# Shaping a nanobody against a dinitrogenase cofactor biosynthesis domain

The surface covered by this nanobody consists of a short strand, neighbouring helices and a lysine-rich C-terminal stretch, with aromatic side chains among them. It belongs to a dinitrogenase iron-molybdenum cofactor biosynthesis domain-containing protein from Ruminiclostridium.

Target sequence: MGQRVAVASSDGVNIDLHFARASSFYIYDINEDGFEYIENRKQRAANKHDEDGFAGTLKLIEDCRSIIVGQIGMGALSFVNKKGFRVFEAPYSVSEVLKKFVEKNILKEG

Starting nanobody (VHH): QVQLAESGGGLVQPGGSLRLSCSASGGIFKSFFMGWYRQAPGKQRELVASIVRGSYSETNYADSVKGRFTISRDNVEKRVYLEMNNLKPEDTAVYYCNAWENVIDYWGQGTQVTVSS

Co-folded model of the target and the binder:
Amino acid sequence: MGQRVAVASSDGVNIDLHFARASSFYIYDINEDGFEYIENRKQRAANKHDEDGFAGTLKLIEDCRSIIVGQIGMGALSFVNKKGFRVFEAPYSVSEVLKKFVEKNILKEG
Amino acid sequence: QVQLAESGGGLVQPGGSLRLSCSASGGIFKSFFMGWYRQAPGKQRELVASIVRGSYSETNYADSVKGRFTISRDNVEKRVYLEMNNLKPEDTAVYYCNAWENVIDYWGQGTQVTVSS
């Protein structure tokens, strides 16, 4: 069973963005066999500093079940969790993290 | 120097219990992924249980052990445990502790678990 994932990255190479300031997400579909790049989604991070900004970010990636970020603070984490998203802090190479998500079946539900 | 060390394996009767322990040096204990794999003779190594650093510590189990095995992390002792209950002969294998952090896989030496009458 596959799942759509948003990766907070400025360049598509490293998961280098903090959720609260993330202006760019690389979208992937992941299943037990591998992952496929879908698209890059961008927004103006500098205009939002609060829960309105968090909500805007989640709207940008509302089709994603999981979010992979470089960092996320407790306020944003609480907000994102209440909205039903799964969040992972993995400040490493995008490709290496996604390979491990597949290899270790990290996104498996139930 | 060994970065992961397993203990607690042994011979046990069907229906019995064992607790495997894995000690991790330094920052390896806080790895993004920590888990237990097992490998029986002639079979591929398989993931048995895992803990992943995320919104909450997410645990996952192989279907064959769900409800019988429990993975846990003890921050005071800096150990990861695998509590194995209601053991069956098919659980016989070498059990390996695994950690993944910063694109590096770490493996322990393995500990033998044998379930036999």

All structures and outcomes here are a model's predictions, plausible but not checked by experiment. Numbering is sequential along each chain, with no antibody scheme applied.

At the start, the binder's CDR2 paired with the target strand at Val87, while Phe32 and Phe33 of CDR1 covered a patch around target Phe88, Phe101 and Ile106. In CDR3, Trp100 lay against target Tyr92, Val97 and Lys100, and Asp105 formed salt bridges with target Lys100 and Lys104. Each variant was built on the best design so far, called the baseline.

## 1. Phe33→Asp + Arg53→Lys + Trp100→Tyr + Glu101→Asp

This variant was far inferior by the score and could not be placed reliably on the target. Phe33 had rested against target Lys104 and Ile106, and Glu101 had hydrogen-bonded to target Tyr92. Putting a charge beside the isoleucine while shrinking Trp100 may have cost too much nonpolar surface, though no edit was isolated.

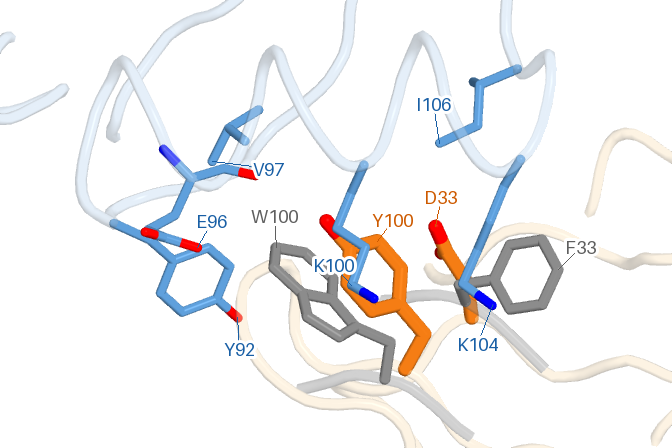
Trp100→Tyr + Phe33→Asp laid onto the starting pose, with old side chains gray, new ones orange and target residues, including Val97, Lys104 and Ile106, blue. The close-ups each come from a single predicted structure, whose polar contacts are dashed; the text goes by what most predictions agree on, which may be fewer bonds.

## 2. Gly54→Ala + Ser55→Asn + Tyr56→Arg + Ser57→Asp

These CDR2 edits outperformed the start in silico and became the baseline. Ala54 met target Phe88, which glycine had only grazed. Asn55 kept serine's backbone pairing with target Val87 and its hydrogen bond to Asn81, and also reached the backbone of target Phe85. Arg56 made less contact than tyrosine, and position 57 stayed uninvolved. A closer fit along the strand probably outweighed small packing losses elsewhere.

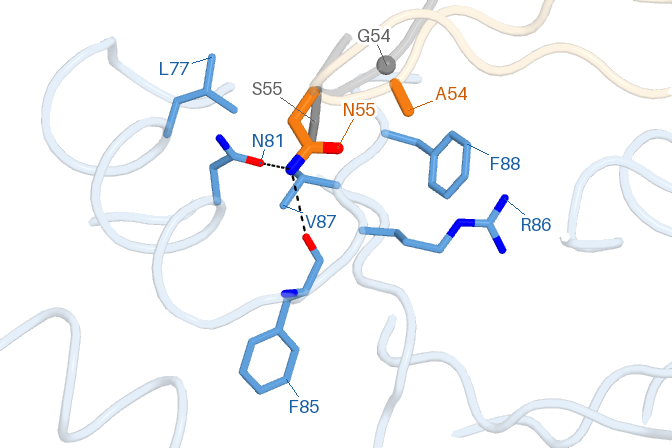
Ser55→Asn + Gly54→Ala beside target Leu77, Asn81 and Phe85 through Phe88.

## 3. Asp105→Asn

This single edit was predicted to be very harmful. Aspartate had bridged target Lys100 and Lys104, and with the amide no credible complex emerged. The two side chains are nearly the same size, so the negative charge appears to be what mattered, even with target Glu103 nearby.

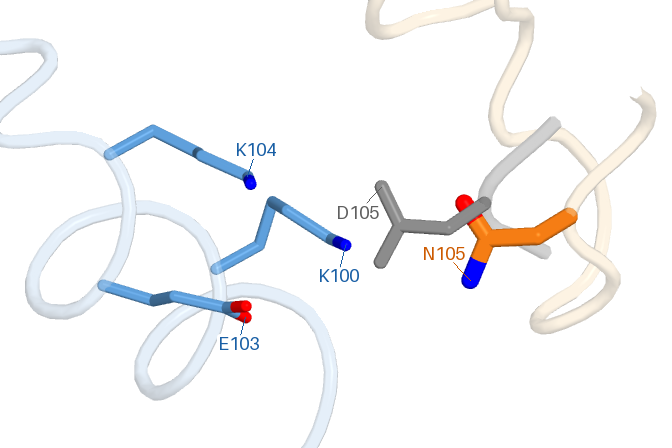
Asp105→Asn with target Lys100, Glu103 and Lys104.

## 4. Glu101→Tyr

Tyrosine here was predicted to be harmless but brought no gain, so the baseline stood. Glutamate's hydrogen bond to target Tyr92 disappeared, and the new ring found no lasting partner. That bond was apparently worth little, as is common where water can compete.

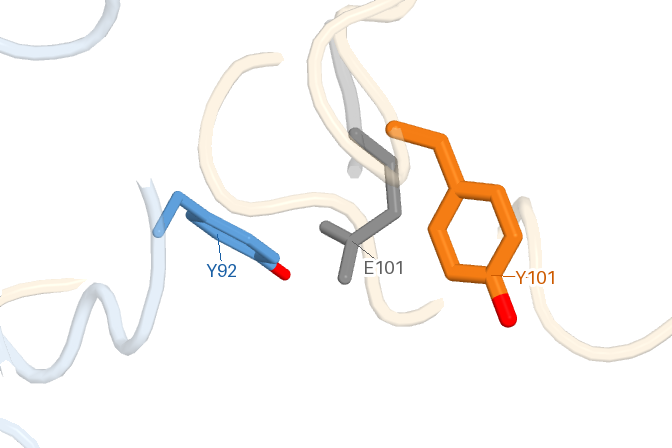
Glu101→Tyr near target Tyr92.

## 5. Phe32→Trp + Val52→Tyr + Asp105→Ser

The variant severely underperformed in silico, with no dependable binding mode. Phe32 and Val52 had both touched target Phe88 and Ile106, where larger side chains might be crowded. Losing the charge at 105, however, could explain the result by itself.

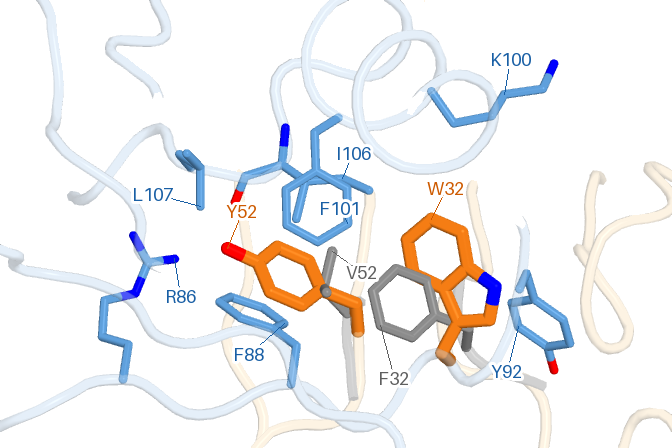
Phe32→Trp + Val52→Tyr laid onto the baseline pose, near target Phe88, Phe101 and Ile106.

## 6. Phe32→Met + Asp105→Val

By the score this pair was far inferior, and its position on the target was uncertain. Valine cannot form aspartate's salt bridges to the target lysines, so the result says little about methionine in place of Phe32.

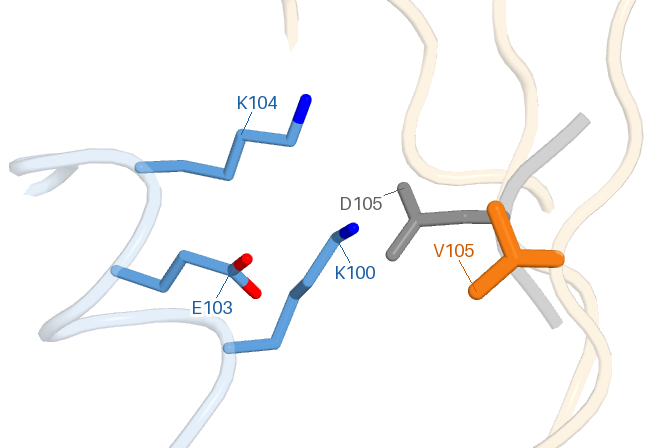
Asp105→Val facing target Lys100, Glu103 and Lys104.

## 7. Phe32→Val + Phe33→Leu + Asn55→Trp + Asn98→Asp

Together these edits underperformed in silico. Trp55 lay against target Met74 and Leu77 but gave up asparagine's hydrogen bonds and the strand pairing, while Val32 lost touch with the aromatic patch. Leu33 added contact with target Lys100, and Asp98 turned a hydrogen bond to target Lys104 into a salt bridge. Those gains seemingly could not offset the losses around the strand.

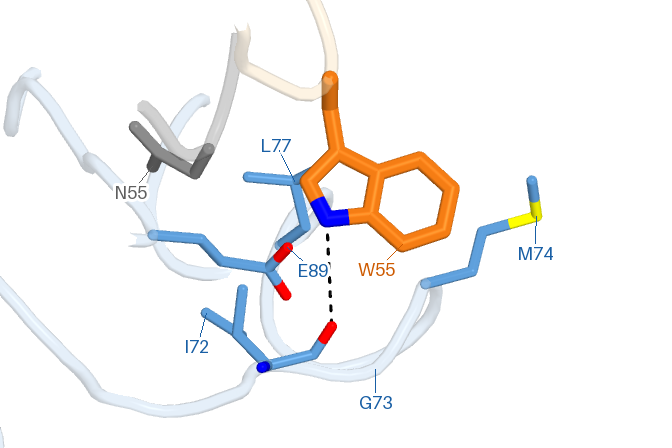
Asn55→Trp near target Met74 and Leu77, with the old binder laid onto the new pose.

## 8. Trp100→Glu + Asp105→Tyr

The combination was predicted to be severely harmful and gave no trustworthy complex. It removed both the indole lying along target Val97, Lys100 and Lys104 and the aspartate paired with those lysines. A carboxylate at 100 evidently did not make up for the two.

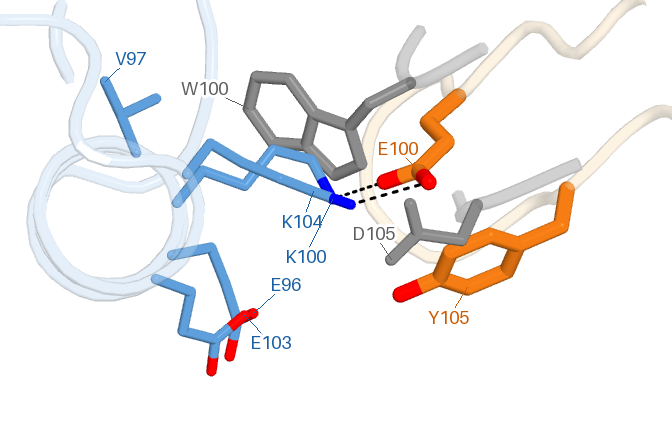
Trp100→Glu + Asp105→Tyr beside target Glu96, Val97, Lys100, Glu103 and Lys104.

## 9. Glu58→Leu + Glu101→Pro + Asn102→Gly

This variant was superior by the score, and all three edits were carried forward. Leu58 exchanged a salt bridge with target Arg86 for packing against Arg86, Phe88 and Ile106. Pro101 hydrogen-bonded to target Tyr92 through its backbone, while Gly102 largely let go of that ring. Better nonpolar cover at 58 is a plausible cause, but it cannot be separated from the CDR3 changes.

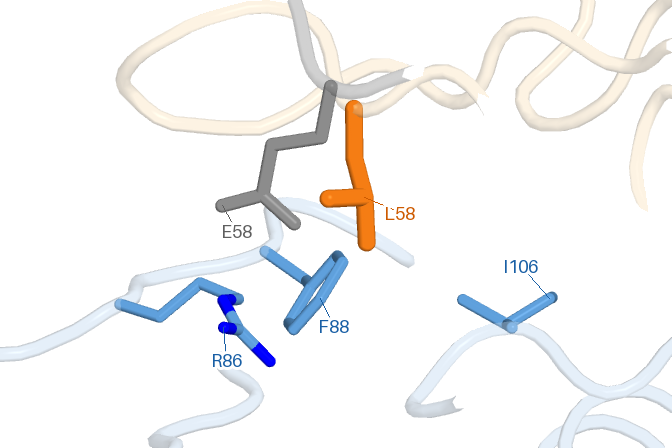
Glu58→Leu among target Arg86, Phe88 and Ile106.

## 10. Ala54→Lys + Thr59→Ser

In silico, the pair underperformed by a wide margin. Lys54 lost alanine's contact with target Phe88, and the neighbouring Asn55 lost its hydrogen bonds to the backbone of target Phe85 and Val87. Position 59 had no persistent contact either way, so the likelier cause is the long lysine displacing CDR2 from the strand.

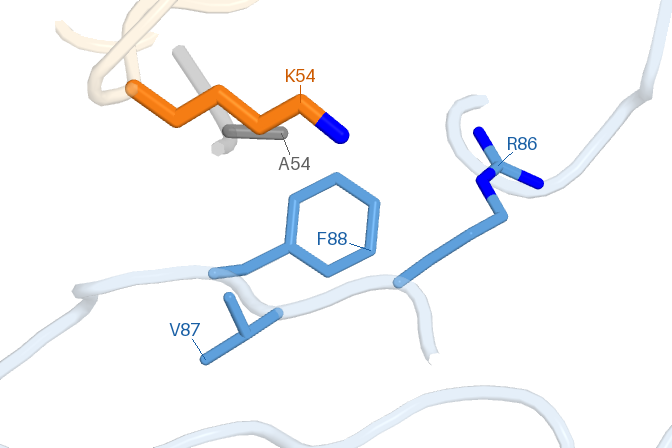
Ala54→Lys beside target Arg86, Val87 and Phe88.

## 11. Ala54→Thr

Threonine was predicted to be harmful. It touched target Arg86 and hydrogen-bonded to the Val87 backbone, but no longer sat against Phe88, and binder Leu58 came away from target Ile106. A small methyl group seems to suit this spot better than a branched, polar side chain.

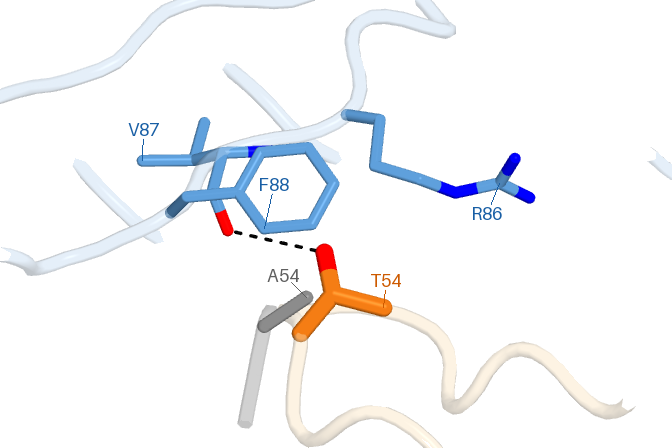
Ala54→Thr with target Arg86, Val87 and Phe88.

## 12. Phe33→Glu + Ala54→Pro + Pro101→Lys

The result was far inferior by the score, with no convincing docked arrangement. Glu33 replaced a ring that had covered target Lys104 and Ile106, Pro54 may have distorted the backbone beside the strand pairing, and Lys101 added positive charge near a basic surface. Any of these could have contributed.

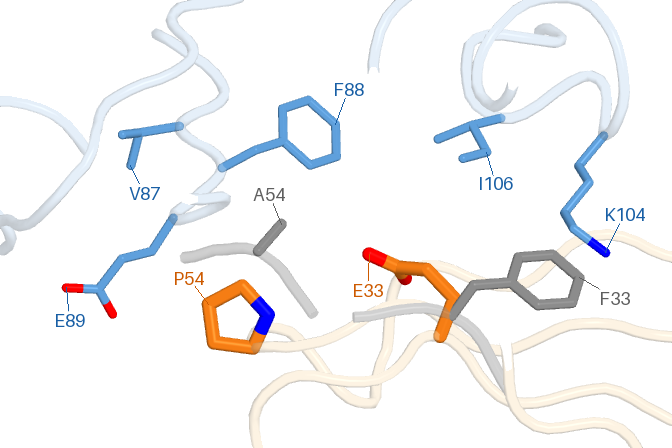
Phe33→Glu + Ala54→Pro laid onto the baseline pose, near target Val87, Phe88, Lys104 and Ile106.

## 13. Phe32→Leu

This variant greatly outperformed the baseline in silico and replaced it. Phenylalanine had touched target Phe88, Ala90 and Phe101, whereas leucine kept only Phe101. Elsewhere, binder Asn55 and Trp100 gained packing against target Asn81 and Lys104 respectively, and binder Asp63 lost its salt bridge to target Lys108. The smaller side chain may have let the interface settle, but the contacts do not explain so large a gain.

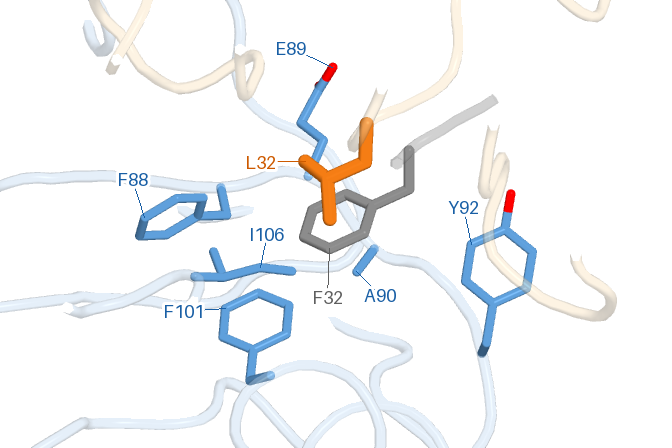
Phe32→Leu amid target Phe88, Ala90, Phe101 and Ile106.

## 14. Asn55→Val + Arg56→Tyr + Pro101→Leu + Asp105→Tyr

These edits were predicted to be very harmful, leaving the binder without a well-defined placement. Asn55 and Arg56 had both been hydrogen-bonded to target Asn81, and valine has no side-chain donor or acceptor. The salt bridges from 105 were also removed, which alone may have been enough.

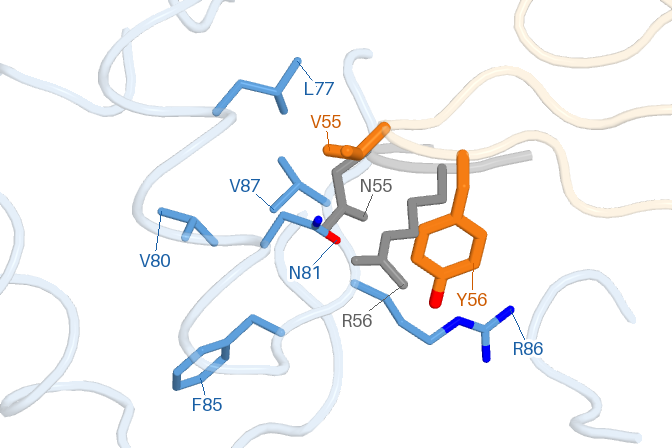
Asn55→Val + Arg56→Tyr near target Leu77, Asn81, Phe85 and Val87.

## 15. Phe33→Leu

Leucine at 33 was inferior by the score. It retained phenylalanine's contacts with target Lys104 and Ile106 and added Lys100, but binder Leu32 shifted from target Phe101 to Ala90, and binder Asn60 lost a hydrogen bond to the backbone of target Lys108. The flat ring may hold the surrounding interface in better register.

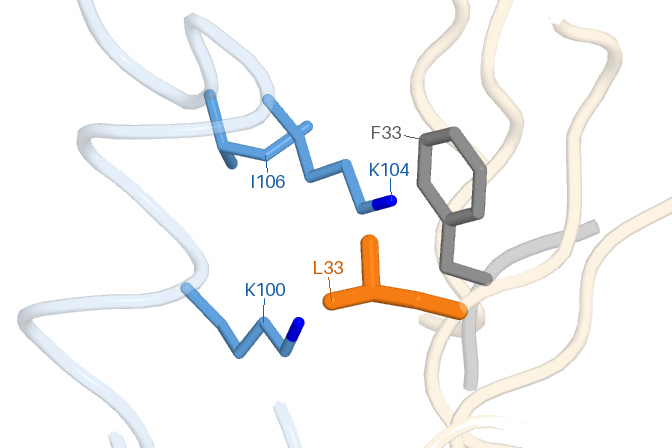
Phe33→Leu against target Lys100, Lys104 and Ile106.

## 16. Gly102→Leu + Val103→Trp

The pair was predicted to be helpful and was kept. Where glycine had only brushed target Tyr92, Leu102 covered Ala90, Pro91 and Tyr92, and Trp103 took over valine's contact with that tyrosine. The added nonpolar cover probably outweighed the loss of the backbone hydrogen bond from Pro101, although neither edit was tested alone.

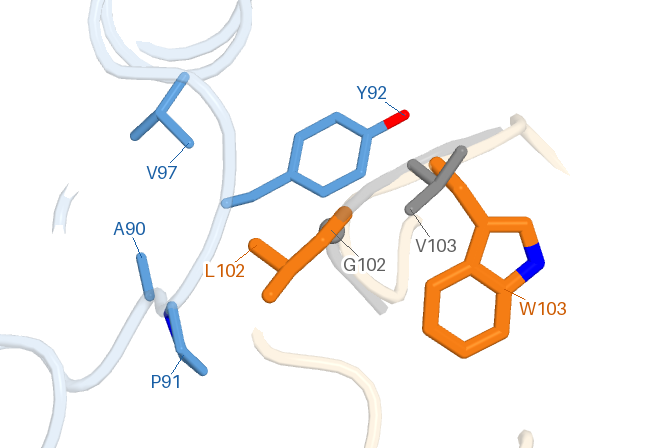
Gly102→Leu + Val103→Trp beside target Ala90, Pro91, Tyr92 and Val97.

## The best design and what the target asks for

Variant 16 was the best overall, far superior to the start by the score. It carried Phe32→Leu + Gly54→Ala + Ser55→Asn + Tyr56→Arg + Ser57→Asp + Glu58→Leu + Glu101→Pro + Asn102→Leu + Val103→Trp.

Final sequence: QVQLAESGGGLVQPGGSLRLSCSASGGIFKSLFMGWYRQAPGKQRELVASIVRANRDLTNYADSVKGRFTISRDNVEKRVYLEMNNLKPEDTAVYYCNAWPLWIDYWGQGTQVTVSS

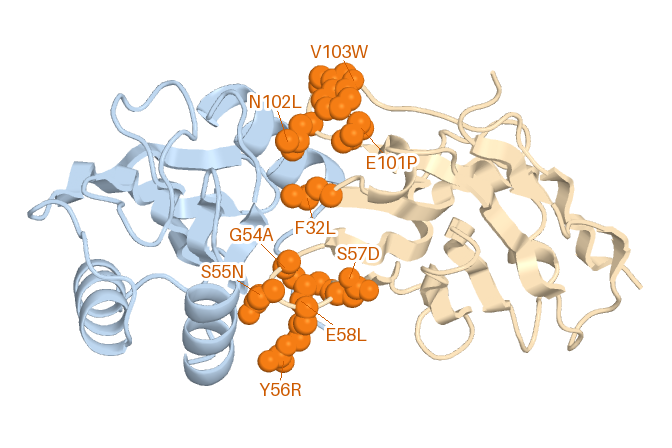
The final complex, with the target pale blue, the binder pale orange and side chains that differ from the start as orange spheres.

The predictions favor a negative charge at binder position 105, paired with target Lys100 and Lys104. Beside it they favor nonpolar cover of target Phe101 and Ile106, with leucine at 32 and phenylalanine at 33. Trp100 contributed broad packing there, though it was never changed alone.

Along the target strand, they favor a small Ala54 against Phe88 and a hydrogen-bonding Asn55 that preserves the backbone pairing with Val87. Hydrophobic side chains at 58, over target Arg86 and Phe88, and at 102 and 103, around target Tyr92, also appear welcome, although that evidence came from combined edits. Position 101 seems comparatively tolerant. The changes to avoid are neutralizing 105, enlarging 54, disrupting the strand pairing, and replacing the ring at 33 with leucine or, probably, an acid.